Biochemist: The target is the HigA family addiction module antidote protein, from bacteria: MNEIQLNQYVPDYLVTPGEVLEEYLEAYGMTPVELADRTGLDQKTVGDLIQGNAPITLETALKLERALSRPAHFWNNLERQFQEDRARLGQGRPQRPPGKAKPVDLPVAR

The starting minibinder is: SEEEIEAEIRALKMRLMKMLLRNVLNPNGEEEVEVEEIPEEEYTPEEREISAIAERLAKKLVRRRRQ

Structural biologist: All structures and binding changes here are computed predictions, not measurements.

Biochemist: The starting design is our reference. Binder Arg22 grazes target Gln81, and binder Arg65 rests on target Tyr13. Does Arg22Met + Arg65Ala loosen the hold?

Structural biologist: No, the predicted hold is about the same, so the reference stays. Met22 makes no lasting contact, while Ala65 keeps target Tyr13 and gains a backbone hydrogen bond to target Ala101. Neither arginine seems essential here.

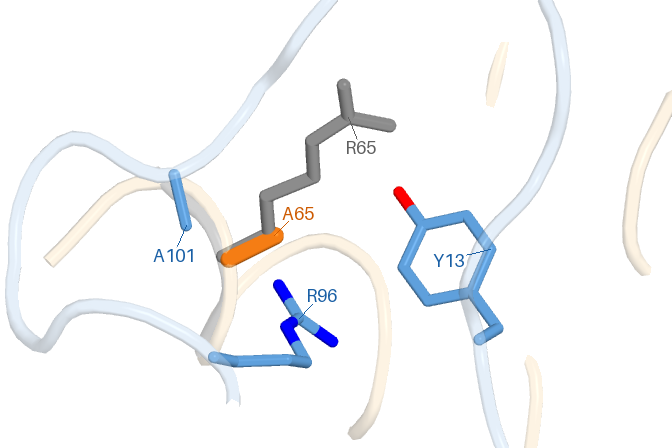
Arg65Ala near target Tyr13, Arg96 and Ala101, with the old binder overlaid on the new pose (old side chain gray, new orange, target blue). Here and below, any dashes link polar atoms that lie close in one sampled model; a bond that most other predictions lack is treated as absent in the text.

Biochemist: Binder Met19 touches target Leu78, and binder Glu46 forms a salt bridge with target Arg70. Which way does Met19Gln + Glu46Phe move binding?

Structural biologist: Neither way, by prediction. Gln19 shifts to target Gln81, and Phe46 lies against Arg70 without the charge pairing. Binder Glu49 also pairs with that arginine, perhaps cushioning the loss.

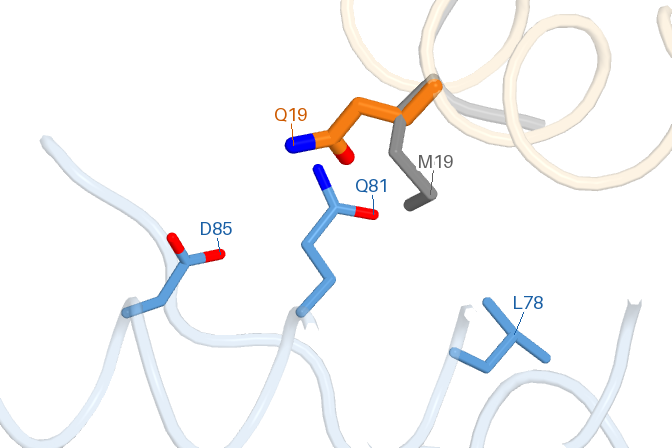
Met19Gln with target Leu78, Gln81 and Asp85.

Biochemist: Binder Lys13 and Thr44 have no stable target contacts. Is the Lys13Arg + Thr44Ser mutant better, worse or equivalent?

Structural biologist: Equivalent, as modelled. Both changes are conservative, and neither new residue engages the target.

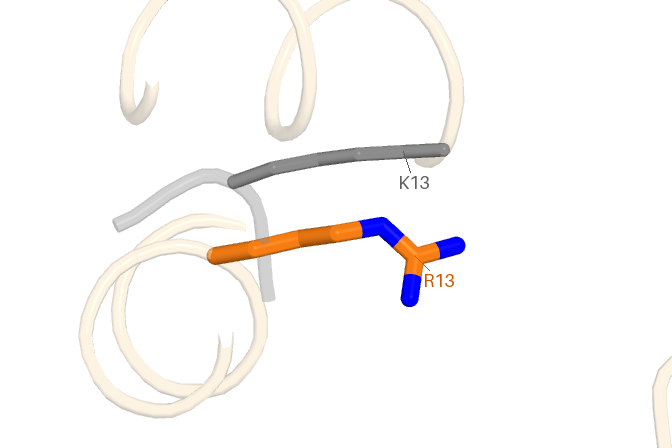
Lys13Arg, with no target residue near enough to draw.

Biochemist: Binder Pro27, Glu46 and Arg65 meet target His73, Arg70 and Tyr13, respectively. True or false: Pro27Tyr + Glu46Arg + Arg65Glu favors binding.

Structural biologist: False; predicted binding hardly moves. Tyr27 still touches His73, and Glu65 hydrogen-bonds to Tyr13. Arg46 puts like charge beside Arg70, so gains and losses may cancel.

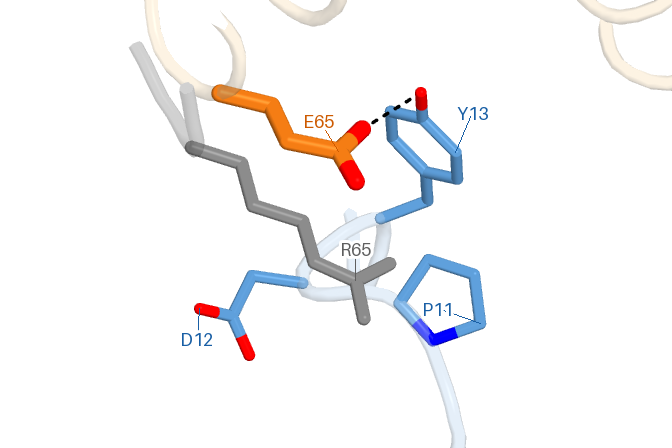
Arg65Glu with target Pro11, Asp12 and Tyr13.

Biochemist: In the first helix, binder Asn23 touches target Phe74 and Asn77 and hydrogen-bonds to Gln81. In the second, binder Leu57 touches target Glu19 and Glu23. Does Asn23Phe + Leu57Val lose affinity?

Structural biologist: No, it gains predicted affinity and becomes the reference. Phe23 spans target Phe74, Asn77, Leu78 and Gln81, keeping a backbone hydrogen bond to Asn77, while Val57 retains its partners. Covering that partly hydrophobic patch with a ring probably helps, though neither change is isolated.

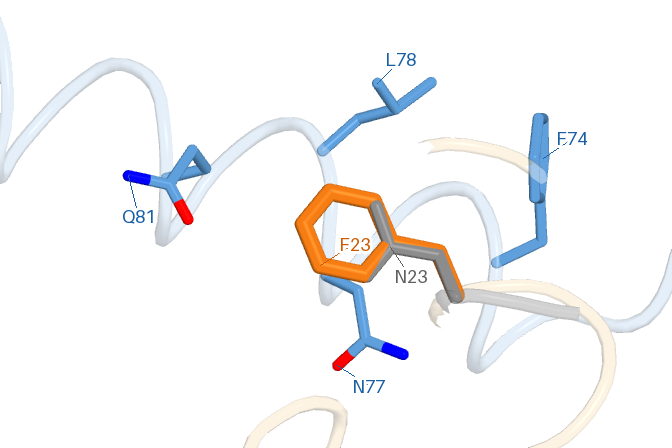
Asn23Phe with target Phe74, Asn77, Leu78 and Gln81, the old binder overlaid on the new pose.

Biochemist: Binder Val24 touches target Phe74, and their neighbor in the loop, binder Asn28, makes a backbone hydrogen bond to target Arg80. Binder Glu49 meets target Tyr24 and bonds to Tyr28 and Arg70. Does Val24Leu + Asn28Gly + Glu49Leu weaken the hold?

Structural biologist: No, the predicted hold is firmer, and this becomes the reference. Leu24 additionally reaches target Pro71, Gly28 keeps the backbone bond, and Leu49 stays against Tyr24 without the polar bonds. Added hydrophobic contact may outweigh their loss.

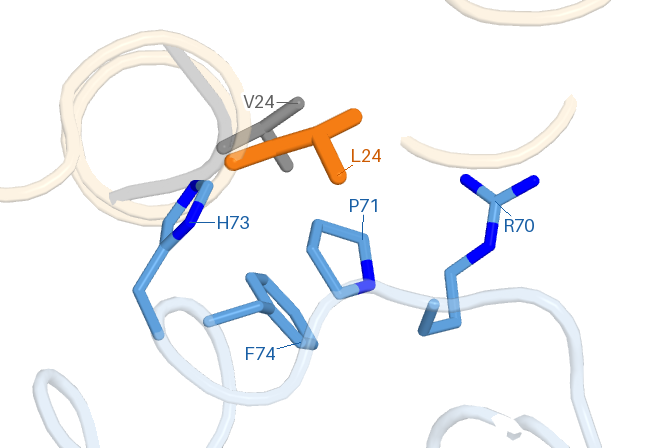
Val24Leu with target Arg70, Pro71, His73 and Phe74.

Biochemist: Binder Glu46 pairs with target Arg70, and binder Leu49 leans on target Tyr24. Which way does Glu46Ala + Leu49Val move binding?

Structural biologist: Downward, by prediction. Ala46 loses contact, and Val49 only skims Tyr24 and Arg70. Valine may be too short, and no salt bridge to Arg70 remains.

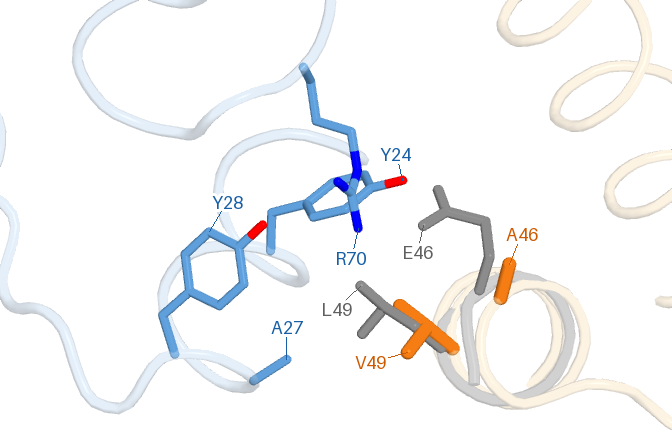
Leu49Val and Glu46Ala with target Tyr24, Ala27, Tyr28 and Arg70.

Biochemist: Binder Phe23 covers the target's Phe74 patch, and binder Leu61 touches target Tyr13. How does Phe23Gln + Leu61Ile compare?

Structural biologist: It is a far worse predicted binder. Gln23 hydrogen-bonds to target Gln81 and Ile61 keeps Tyr13, but binder Val57, Val62 and Arg65 lose contacts. An amide probably replaces the ring poorly, though Ile61 may share the blame.

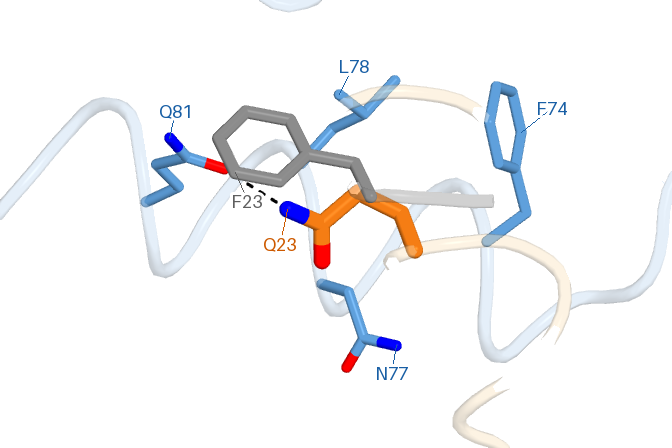
Phe23Gln with target Phe74, Asn77, Leu78 and Gln81.

Biochemist: Binder Asn26 hydrogen-bonds through the backbone to target Asn77, and binder Leu49 meets target Tyr24. True or false: Asn26Leu + Leu49Ile favors binding.

Structural biologist: False; it is predicted to disfavor binding. Both contacts survive, though binder Val57 leaves target Glu19. The contacts offer little explanation.

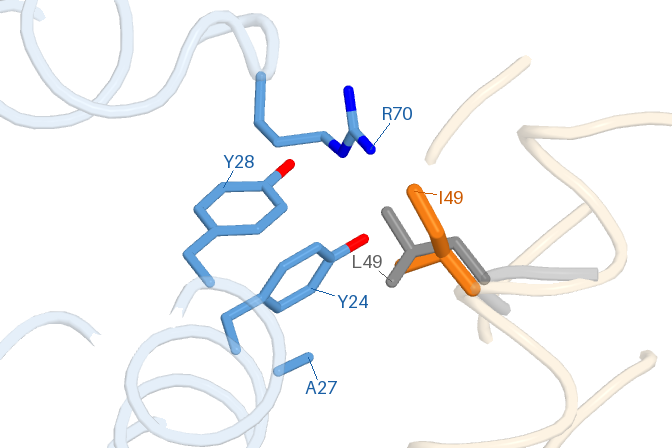
Leu49Ile with target Tyr24, Ala27, Tyr28 and Arg70.

Biochemist: Binder Arg56 forms salt bridges with target Glu23 and Glu26, and binder Phe23 sits on the Phe74 patch. Does Phe23Gln + Arg56Tyr lose affinity?

Structural biologist: Yes, the predicted loss is large. Gln23 bonds to target Gln81 but misses Leu78, and Tyr56 touches Glu23 without pairing charges. Losing ring and salt bridges together is the likely cause.

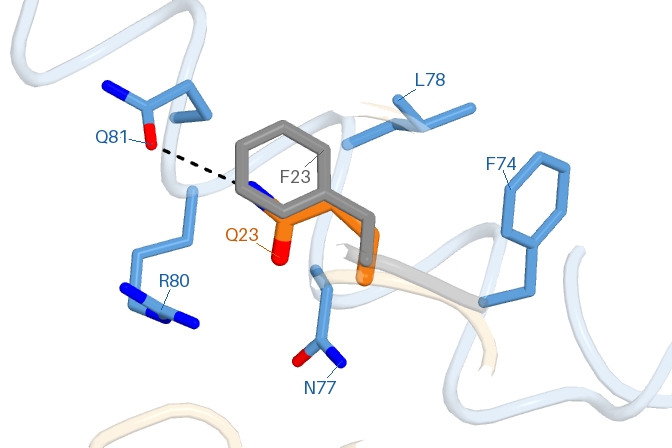
Phe23Gln with target Phe74, Asn77, Leu78, Arg80 and Gln81.

Biochemist: Binder Pro27 rests against target His73, and binder Val62 against target Tyr13. Does Pro27Thr + Val62Tyr reduce the hold?

Structural biologist: Yes, the modelled hold weakens. Thr27 only brushes His73, Tyr62 has no lasting contact, and binder Glu8 and Asn26 lose their hydrogen bonds to the target. Both new side chains seem to fit less well.

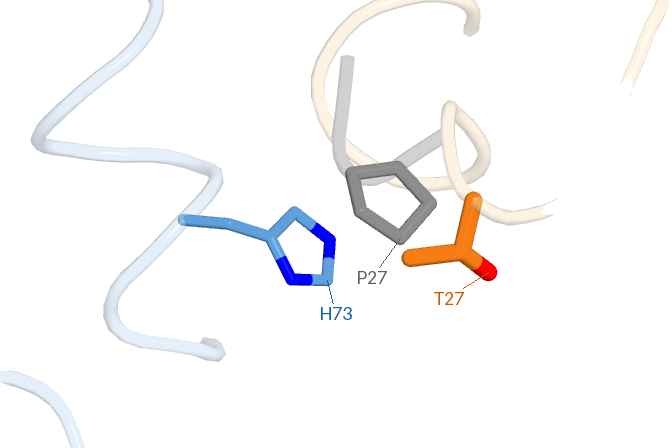
Pro27Thr with target His73.

Biochemist: Binder Phe23 and Leu49 meet the target around Phe74 and Tyr24, while binder Glu47 has no stable contact. Which direction for Phe23Asn + Glu47Val + Leu49Glu?

Structural biologist: Predicted binding deteriorates. Glu49 regains its bonds to target Tyr28 and Arg70, but Asn23 misses Leu78 and Gln81, and Val47 stays unengaged. The restored polar bonds apparently cannot repay the lost hydrophobic surface.

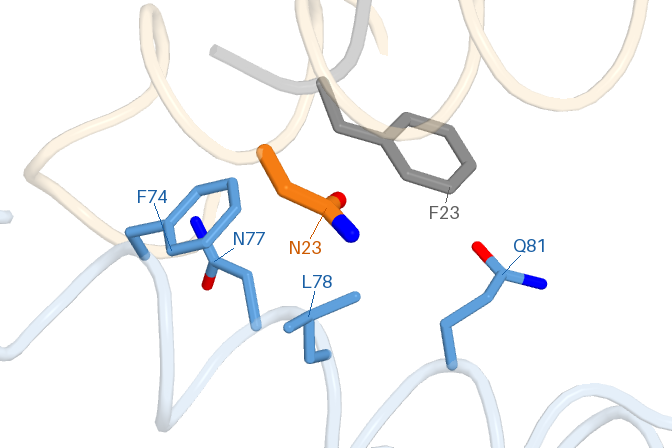
Phe23Asn with target Phe74, Asn77, Leu78 and Gln81.

Biochemist: Binder Glu4, in the first helix, and Glu34, in the loop, make no stable target contacts. Is Glu4Ala + Glu34Asn better, worse or equivalent?

Structural biologist: Better, by prediction, so it becomes the reference. Neither new residue engages the target, so contacts do not explain it. Shedding negative charge might suit the acidic site, but that is conjecture.

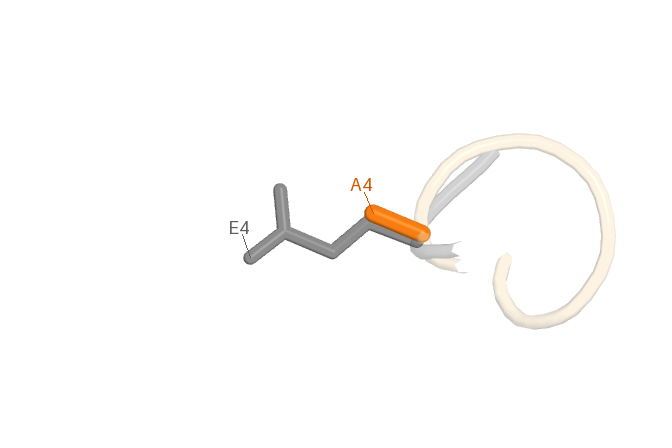
Glu4Ala, with no target residue near enough to draw.

Biochemist: Binder Pro27 touches target His73 and now makes a backbone hydrogen bond to Asn77; binder Leu61 meets target Tyr13. True or false: Pro27Ser + Leu61Ile favors binding.

Structural biologist: False; computed binding weakens. Ser27 loses both contacts. Ile61 adds target Val15, but binder Val62 leaves Tyr13. Position 27 may need a ring against His73, since tyrosine is tolerated while threonine and serine accompany losses.

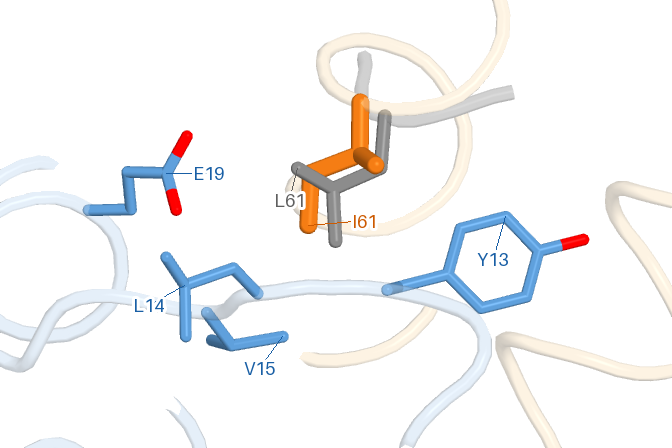
Leu61Ile with target Tyr13, Leu14, Val15 and Glu19.

Biochemist: Binder Leu16 grazes target Val15, binder Phe23 covers the Phe74 patch, and binder Gly28 skims target Asn77 and Arg80. Does Leu16Phe + Phe23Tyr + Gly28Asn lose affinity?

Structural biologist: Yes, predicted affinity falls. Yet Phe16 settles against Val15, Tyr23 keeps the patch and hydrogen-bonds to target Gln81, and Asn28 remains peripheral. Binder Val62 loses target Tyr13, but the cause is unclear.

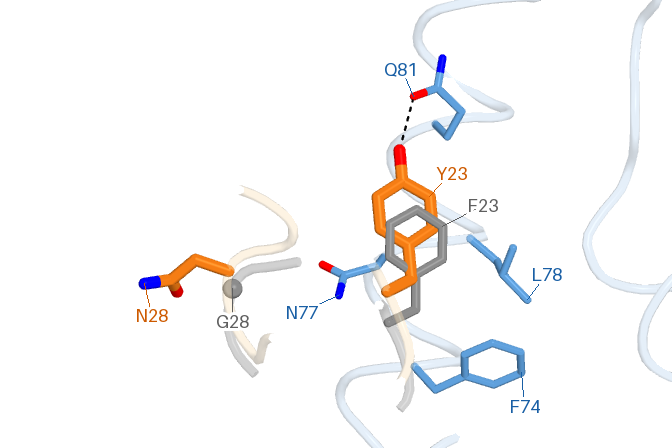
Phe23Tyr and Gly28Asn with target Phe74, Asn77, Leu78 and Gln81.

Biochemist: Binder Glu46 pairs with target Arg70; binder Arg65 touches target Tyr13 and hydrogen-bonds to the Asp12 backbone. Does Glu46Phe + Arg65Leu loosen the hold?

Structural biologist: Yes, the predicted hold is far weaker. Phe46 and Leu65 still touch Arg70 and Tyr13, but both polar bonds vanish, and binder Leu49 leaves target Tyr24. Both positions tolerate changes in the starting design, so context probably matters: Glu49 is no longer there to pair with Arg70.

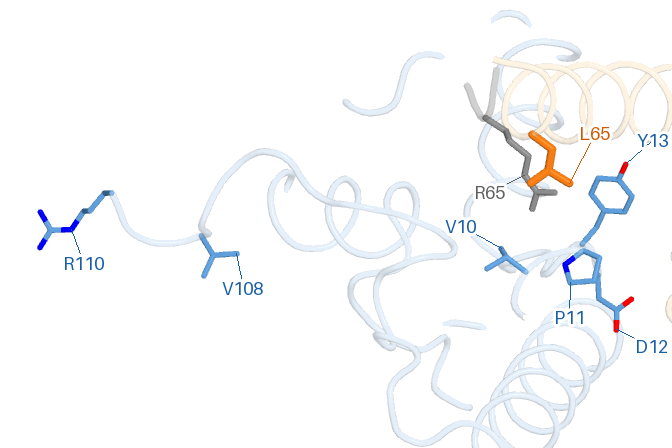
Arg65Leu with target Val10, Pro11, Asp12, Tyr13, Val108 and Arg110.

Biochemist: Binder Leu20 nestles against target Val20 and Phe74, alongside binder Phe23, and binder Arg64 pairs with target Glu19. Which way does Leu20Arg + Phe23Leu + Arg64Tyr move binding?

Structural biologist: Sharply downward, as modelled. Arg20 puts charge against those hydrophobic partners, and Leu23 misses target Gln81. Tyr64 trades its salt bridge for target Pro98, and binder Lys60 loses target Glu22. Misplaced charge and lost pairings are plausible causes.

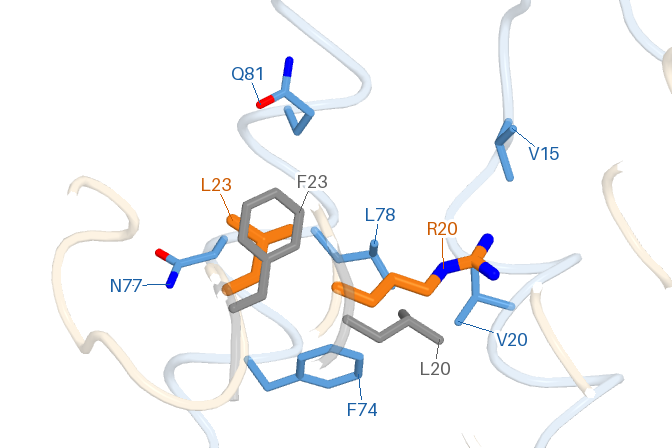
Phe23Leu and Leu20Arg with target Val15, Val20, Phe74, Asn77, Leu78 and Gln81.

Biochemist: Binder Phe23 covers the Phe74 patch, binder Leu24 touches target Pro71 and Phe74, and binder Leu49 meets target Tyr24. How does Phe23Leu + Leu24Ile + Leu49Phe compare?

Structural biologist: It is predicted to be about equivalent, so the reference stays. Leu23 keeps target Phe74, Asn77 and Leu78, Ile24 exchanges Pro71 for Arg70, and Phe49 spreads across target Tyr24, Ala27 and Tyr28. Leucine may suffice at 23, or Phe49 may compensate.

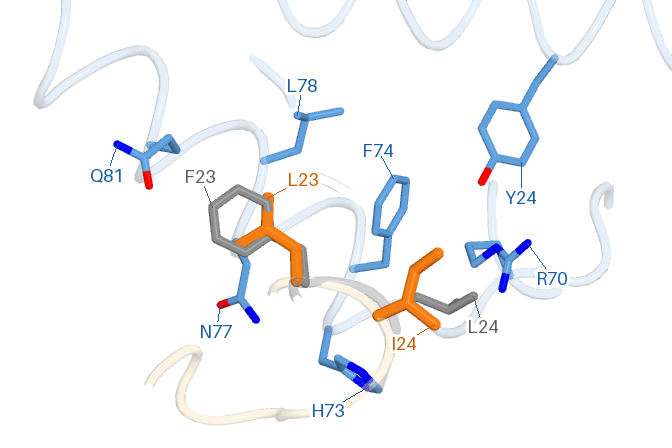
Phe23Leu and Leu24Ile with target Tyr24, Arg70, His73, Phe74, Asn77, Leu78 and Gln81.

Biochemist: Binder Leu16 brushes target Val15, and binder Lys60 pairs with target Glu22 and Glu23. True or false: Leu16Gln + Lys60Arg favors binding.

Structural biologist: False; predicted binding declines. Gln16 remains marginal, and Arg60 adds a salt bridge to target Glu19. However, binder Glu8, Arg15 and Val57 lose their respective contacts with target Tyr13, Asp12 and Glu23, which may outweigh the gain.

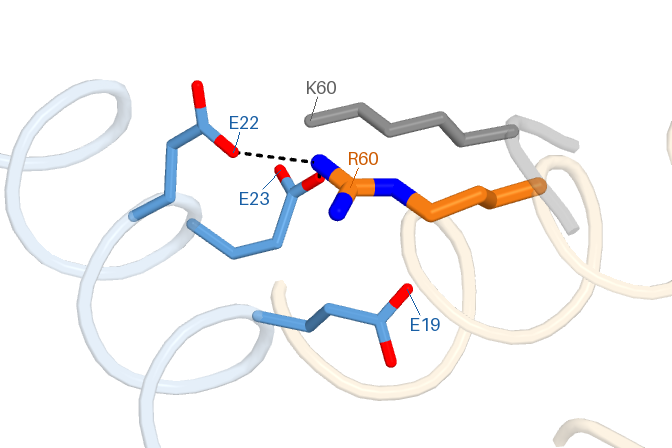
Lys60Arg with target Glu19, Glu22 and Glu23.

Biochemist: Which design is best overall?

Structural biologist: The one carrying Glu4Ala + Asn23Phe + Val24Leu + Asn28Gly + Glu34Asn + Glu49Leu + Leu57Val, predicted to bind far better than the start, with a confidently modelled interface: SEEAIEAEIRALKMRLMKMLLRFLLNPGGEEEVNVEEIPEEEYTPEERLISAIAERVAKKLVRRRRQ

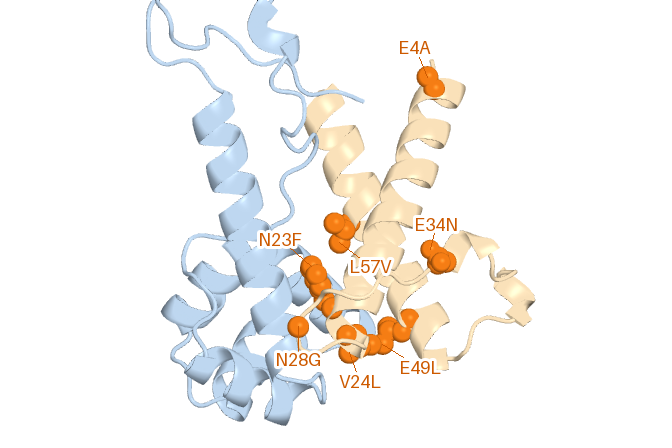
The final complex, with the target pale blue, the binder pale orange and side chains differing from the start as orange spheres.

Biochemist: What does this target want from a binder?

Structural biologist: The predictions favor hydrophobic side chains around target Phe74: binder Leu20, Phe23 and Leu24, followed by a loop whose backbone bonds to target Asn77 and whose Pro27 meets target His73. Binder Leu49 and Ile53 cover target Tyr24, while binder Leu12, Leu61, Val62 and Arg65 surround target Tyr13.

They also favor complementary charges: binder Arg56, Lys60 and Arg64 facing target Glu19, Glu22 and Glu23, binder Arg15 facing target Asp12, and binder Glu46 facing target Arg70.

They argue against amides at binder position 23, charge at 20, small polar residues at 27, valine or isoleucine at 49, and leaving target Arg70 unpaired. Every mutant combines changes, however, so these single-position preferences remain inferences.